# Exploring a minibinder interface with a DUF4258 protein

The binder covered a helical face of its target, where leucine and methionine side chains lay beside small glycines, along with neighboring loops and a strand bearing charged, polar and aromatic groups. The target was a DUF4258 domain-containing protein from Planctomycetota.

Target sequence: MATRDEVVGFLSLFKGCLMLERYDVRDREKNRQALIDLDIAPQERREVLLGLEPEDYVAGPKPDDTDHTKDVWEFGTSLEGTEVYVKLRVVKDPNKSTVYRALVWSFHPAEYPMDYPLRGGGS

Starting sequence of the 72-residue minibinder: NLSELERIFIEFLIIILRQFGGDPEEAKEFIKELMNDENVSDELREIVKIFEKMLAKRMGFDEFIKLLKKLQ

Computed backbone of the complex, before any changes:
């Protein structure tokens, strides 16, 4: 489990990549269907991602279930009453070692309840 | 006053520069690439120019980070 400072650092790195348009959303059915189900455009998804906060942290860095050599970070957010599952990576561009890219691995309605370890409700 | 996006971008740059381990040549190369990047908005490009000038002044890395954090 990451500390709050580690989550803040990851989010800053991730959001910087978004601001530079150095990101990709994985082309898969769940991600495509999510835009329809949530009734949002890709630009609105970008704005939702730019708005992630440390309190939205769920888990990570941890190995991805489908590629155990890749670490992912999991977040959850709410969009008009729907809980949205978000799985992210930030990697160095293989062609430019000084350039980072963000990868949006998952962005779709949550299929299971999520826990938010950085929320202050447990004080 | 800095916008929220400007504050996030400054923190992003600080994180990247720290990953260079204080190596001034990698930092200069990174900043040079950002100066030529067409996706950098005019607002963010002004921040990149400030970083470039601070690197050129031989400001110590810790002093530079402290100054930037005060702006946030």
């Amino acid at each position: 489990m990451a500390t709050r400072d580690e989550v803040v650092g990851f989010l800053s790195l991730f959001k910087g990549c978004l601001m530079l348009e150095r990101y990709d959303v994985r082309d898969r059915e769940k991600n495509r269907q999510a835009l329809i189900d949530l009734d949002i455009a890709p630009q609105e998804r970008r704005e939702v991602l730019l708005g992630l906060e440390p309190e939205d942290y769920v888990a990570g860095p941890k190995p991805d279930d489908t590629d155990h050599t890749k670490d992912v970070w999991e977040f959850g957010t709410s969009l008009e009453g729907t809980e949205v599952y978000v799985k992210l990576r930030v990697v160095k561009d293989p062609n430019k070692s000084t350039v980072y890219r963000a990868l949006v691995w998952s962005f779709h309605p949550a299929e299971y309840p999520m826990d938010y370890p950085l929320r202050g409700g447990g004080s | 006053n800095l916008s929220e996006l400007e504050r996030i971008f400054i923190e992003f740059l600080i994180i990247i520069l720290r990953q260079f381990g204080g190596d001034p040549e990698e930092a200069k190369e990174f900043i040079k690439e950002l100066m030529n990047d067409e996706n950098v908005s005019d607002e963010l490009r002004e921040i990149v120019k400030i970083f470039e000038k601070m690197l050129a002044k031989r400001m110590g890395f810790d002093e530079f980070i402290k100054l930037l954090k005060k702006l946030q």

All structures and changes in binding were computed, and none was checked by experiment.

Initially, the binder's first helix lay across target G9, L13, K15, G16, M19, L20 and Y100. Its second helix met target T98, the following loop reached target E21 and R22, and its third helix touched target M19. Each mutant was built on and compared with the parent sequence, meaning the best design up to that point.

## 1. I8L+F30H

With I8L+F30H, the binder was predicted to bind far worse. In the parent, I8 of helix 1 rested against target K15 and M19, and F30 of helix 2 against target T98. The mutant could not be placed reliably on the target, so its contacts offered no explanation, and neither mutation could be blamed alone. Both were discarded.

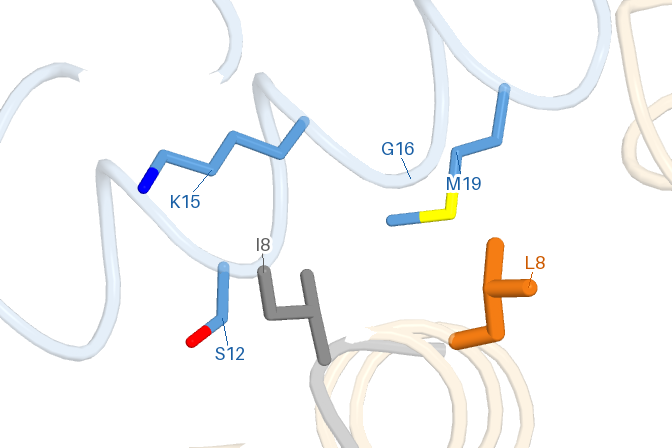
I8L overlaid on the parent's pose, with the old side chain in gray, the new one in orange, and target S12, K15, G16 and M19 in blue. The close-ups each come from a single predicted structure, whose polar contacts are dashed; the text counts only contacts that most of the models share.

## 2. F12L+E33Q

The F12L+E33Q variant lost much of its predicted affinity. Binder F12, in helix 1, had covered target L13, G16 and L20, while E33, in helix 2, had hydrogen-bonded to target T98. No dependable bound arrangement emerged. Glycine leaves room for a broad ring that leucine may fill poorly, but the lost charge could also have mattered. The parent sequence stayed.

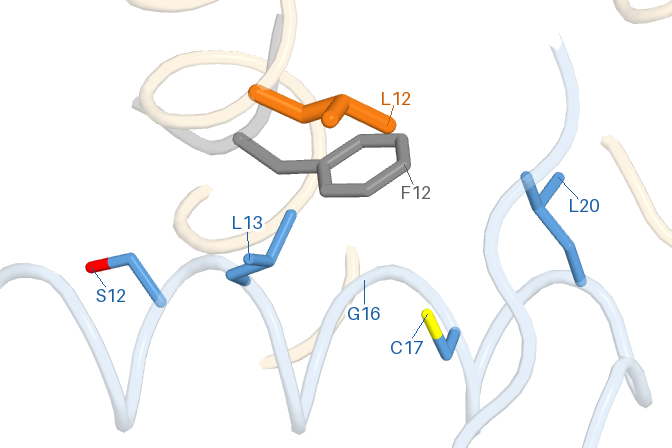
F12L overlaid on the parent's pose, near target L13, G16 and L20.

## 3. Q19I+E33D+L44Q

The Q19I+E33D+L44Q variant probably bound more strongly, according to the prediction. In helix 1, Q19I exchanged a hydrogen bond to target Y100 for nonpolar contact with target L13 and Y100. The shorter D33 still hydrogen-bonded to target T98 and added packing and a salt bridge with target K96. In helix 3, L44 had leaned on target M19, whereas Q44 only grazed target M19 and L20.

Elsewhere, binder I15 gained contact with target S12 and L13, and binder E29 with target T98, while binder F9 lost target L20. Better nonpolar coverage and the new charge pair plausibly outweighed the losses, though no mutation was tested alone. All three entered the parent sequence.

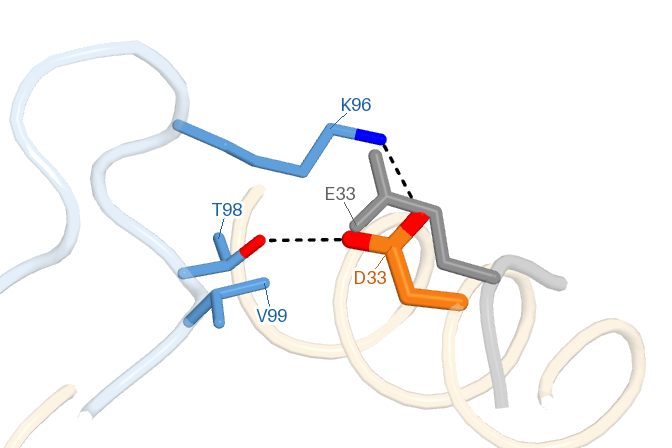
E33D beside target K96, T98 and V99.

## 4. E26L

Once E26L was made, the binder was expected to bind better. This helix 2 position lay at the rim: glutamate had skimmed target T98, and leucine only brushed target S97 and T98. Such marginal contacts did not explain the gain. Leucine favors helices, so an effect on the binder's own structure was one possibility. E26L was carried forward.

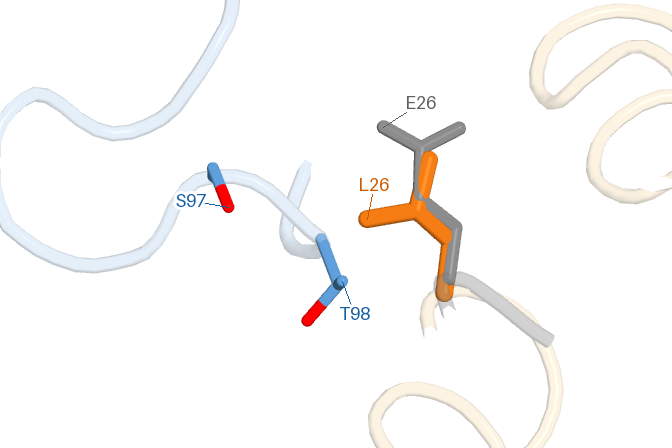
E26L beside target S97 and T98.

## 5. F12T+F20L+Q44F

The F12T+F20L+Q44F variant suffered a large drop in predicted affinity. It removed two helix 1 rings, F12 over target L13, G16 and L20, and F20 against target T98. It also put a ring at binder position 44, which had scarcely reached the target. No trustworthy complex resulted. As in mutant 2, shrinking F12 was a suspect, but its effect was not isolated. The parent sequence was retained.

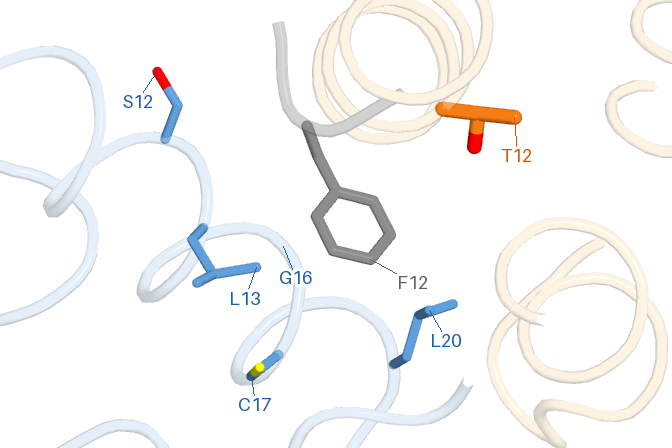
F12T overlaid on the parent's pose, near target L13, G16 and L20.

## 6. I8F

The I8F variant probably bound far less strongly, by the computed comparison. Isoleucine had fitted against target K15 and M19, and with phenylalanine the binder had no convincing placement. Here a single mutation was responsible, which suggested that a rigid aromatic ring did not fit this site. It was not kept.

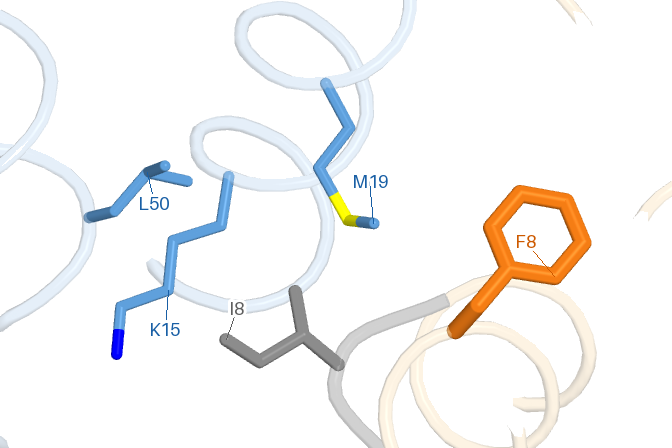
I8F overlaid on the parent's pose, near target K15, M19 and L50.

## 7. I8S+F20M+D33F

With I8S+F20M+D33F, modelled binding became far worse. In the parent, I8 contacted target K15 and M19, F20 contacted target T98, and D33 paired with target K96. The mutant's position on the target was uncertain. Serine offers little packing surface and phenylalanine cannot form a salt bridge, but any of the three mutations might have contributed. All were dropped.

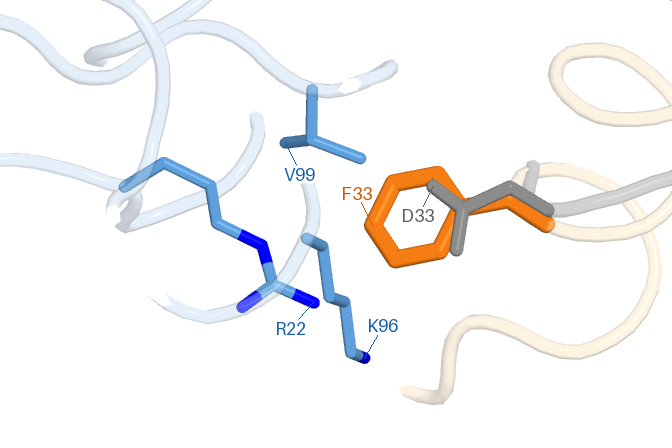
D33F with target R22, K96 and V99.

## 8. F12Y

The F12Y variant roughly kept its predicted affinity. Tyrosine covered target L13, G16 and L20 just as phenylalanine had. The shared ring apparently did the work, with no evident benefit from the hydroxyl. The parent sequence kept F12.

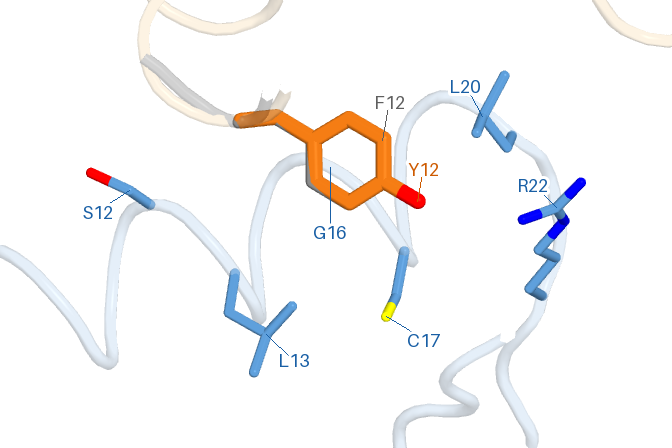
F12Y with target L13, G16, L20 and R22.

## 9. F12Y+I16M

The F12Y+I16M variant was predicted to bind more strongly. Binder Y12 preserved the ring's contacts with target L13, G16 and L20 and now hydrogen-bonded to target R22. One helical turn along, I16 had touched target L13 and Y100, whereas M16 lay against target T98 and Y100.

Because F12Y alone had been neutral, the gain appeared to need I16M, either by itself or in cooperation with tyrosine. Flexible methionine may have reached toward the target loop while letting the hydroxyl settle near the arginine. Both mutations joined the parent sequence.

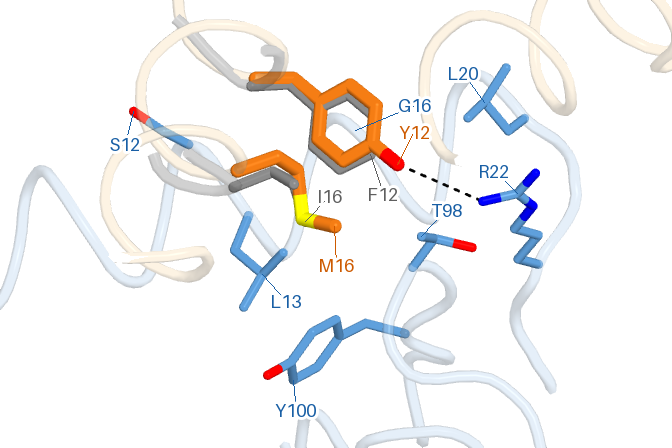
F12Y+I16M with target L13, G16, L20, R22, T98 and Y100.

## 10. N39Q

With N39Q, the binder was expected to bind about equally well. In the loop after helix 2, N39 had contacted target L20 and E21 and hydrogen-bonded to the backbone of that leucine. The longer glutamine kept the packing without the bond, suggesting that the bond contributed little. The parent sequence was unchanged.

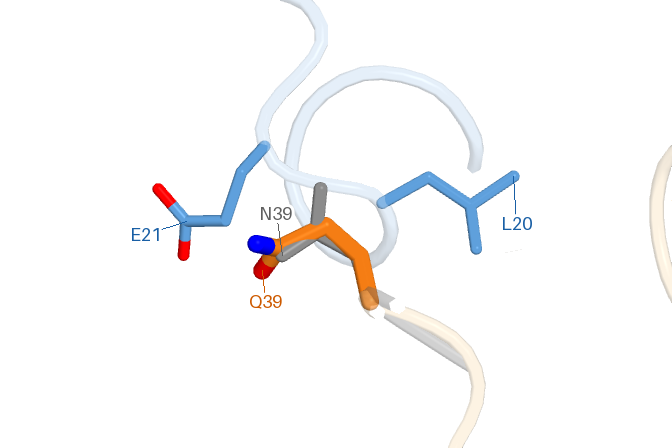
N39Q beside target L20 and E21.

## 11. I8Q

The I8Q variant held about the same computed affinity. Like isoleucine, glutamine lay against target K15 and M19. It added a hydrogen bond to the backbone of target L50, while binder L5 lost contact with target M19, and these changes may have cancelled out. Position 8 thus accepted a flexible polar side chain, although I8 remained in the parent.

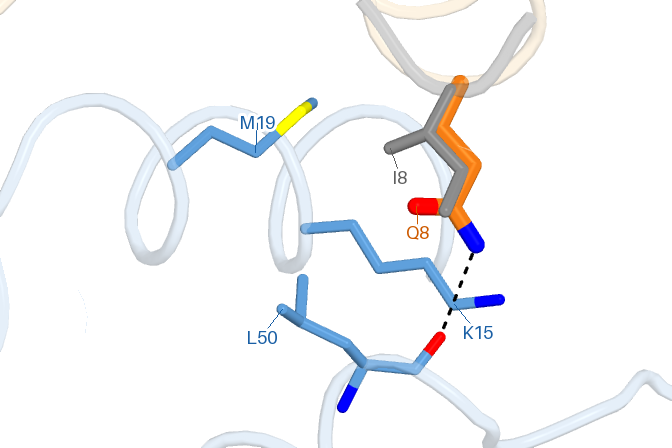
I8Q with target K15, M19 and L50.

## 12. L5M+N39Q

The L5M+N39Q variant probably bound about as strongly, judging by the prediction. Near the start of helix 1, methionine took over leucine's contact with target M19, one nonpolar chain replacing another. Binder Q39 again touched target L20 and E21 without the backbone bond. Neither mutation was adopted.

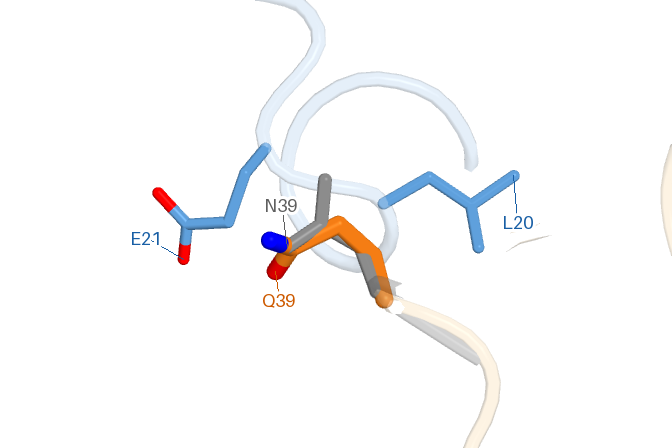
N39Q in the double mutant, beside target L20 and E21.

## 13. F30L

When F30L was made, the binder was predicted to bind worse. Leucine still touched target T98, but other contacts shifted. Binder Y12 lost its hydrogen bond to target R22, I15 lost target G9, and M16 lost target T98. Binder F20 gained target Y100 and D33 formed a salt bridge with target R22, apparently without compensating. The larger ring may have held both helices in a more favorable position. F30 stayed.

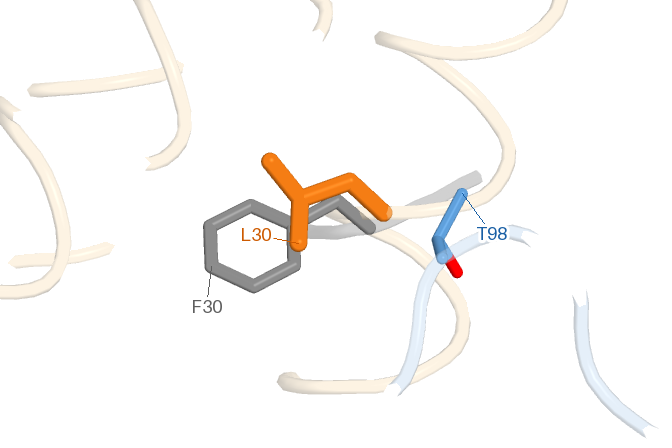
F30L beside target T98.

## 14. F30L+N39Q

The F30L+N39Q variant lost predicted affinity. Binder L30 remained against target T98, and Q39 kept its packing but lacked the backbone bond. The shifts seen in mutant 13 recurred, and binder L26 also settled against target T98. Given the two single mutants, F30L was the likely cause. The parent sequence was kept.

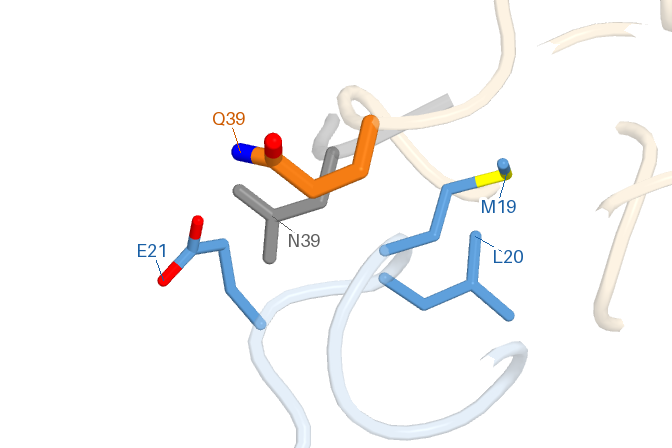
N39Q with target M19, L20 and E21.

## 15. I31V+N39Q+S41T

The I31V+N39Q+S41T variant was computed to bind about as strongly as the parent. Binder positions 31, in helix 2, and 41, in the loop, had no persistent target contact before or after, which may explain their tolerance of conservative changes. Q39 again kept target L20 and E21 while losing the hydrogen bond. None was carried forward.

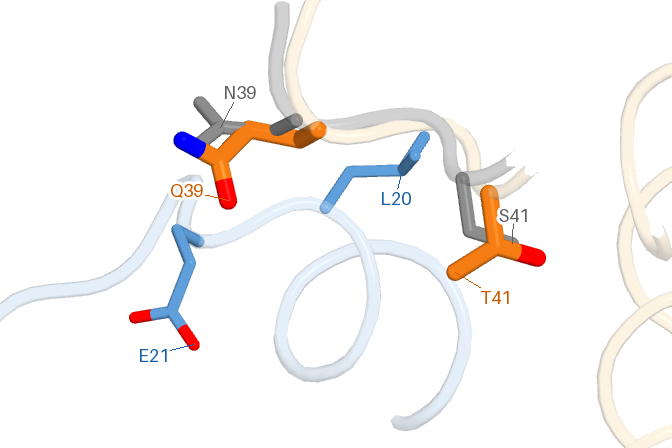
N39Q+S41T with target L20 and E21.

## 16. L5Y+L26P+D33E

With L5Y+L26P+D33E, the binder was expected to bind about equally well. Binder Y5 kept contact with target M19 and added a hydrogen bond to target E47, while P26 remained peripheral, just grazing target T98. Binder E33 preserved the salt bridge to target K96 and touched target V99, but lost the hydrogen bond to target T98. Proline often disturbs helices, so the neutral total could have hidden opposing effects. The parent sequence stood.

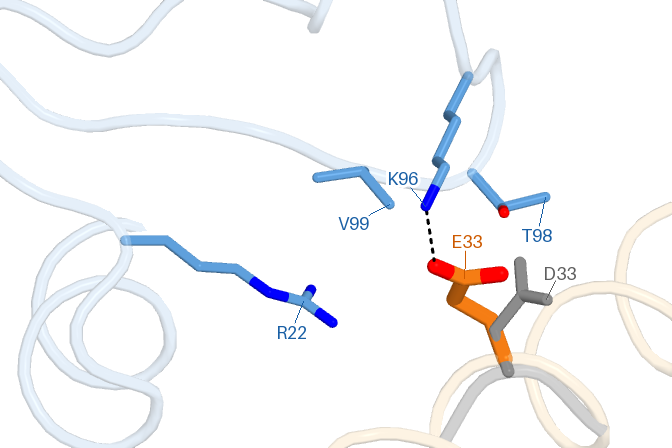
D33E with target R22, K96, T98 and V99.

## The resulting design and what the target favored

The best design was mutant 9, carrying F12Y+I16M+Q19I+E26L+E33D+L44Q. It was predicted to bind far better than the starting design, with a confidently modelled interface.

Final sequence: NLSELERIFIEYLIIMLRIFGGDPELAKEFIKDLMNDENVSDEQREIVKIFEKMLAKRMGFDEFIKLLKKLQ

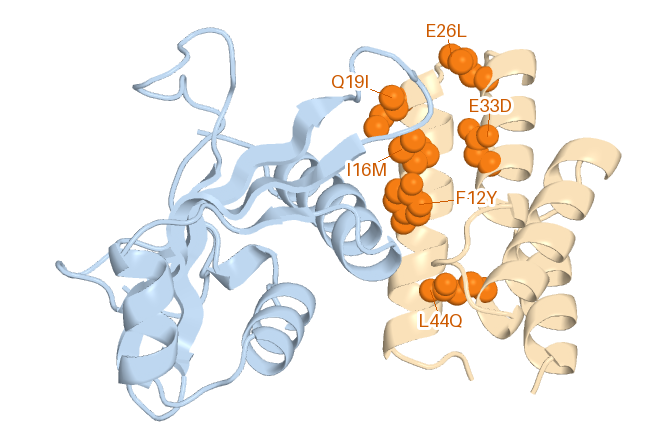
The final complex, with the target in pale blue, the binder in pale orange, and side chains that differ from the start as orange spheres.

The predictions favored a largely nonpolar first helix. It carried phenylalanine or tyrosine at position 12 over target L13, G16 and L20, isoleucines at 15 and 19 against target L13, and methionine at 16 against target T98 and Y100. Binder L5, I8 and F9 surrounded target M19, while binder F20 and F30 met target T98.

Around this core, the favored design placed acidic side chains opposite positive charges, with binder D33 at target K96 and binder D37 at target R22. Leucine was preferred to glutamate at binder position 26, and positions 5, 31, 39 and 41 tolerated the substitutions tried.

The predictions argued against phenylalanine at binder position 8 and against reducing F30 to leucine. Smaller, nonaromatic residues at 12 and loss of the acid at 33 also looked unfavorable, although these were seen only alongside other mutations.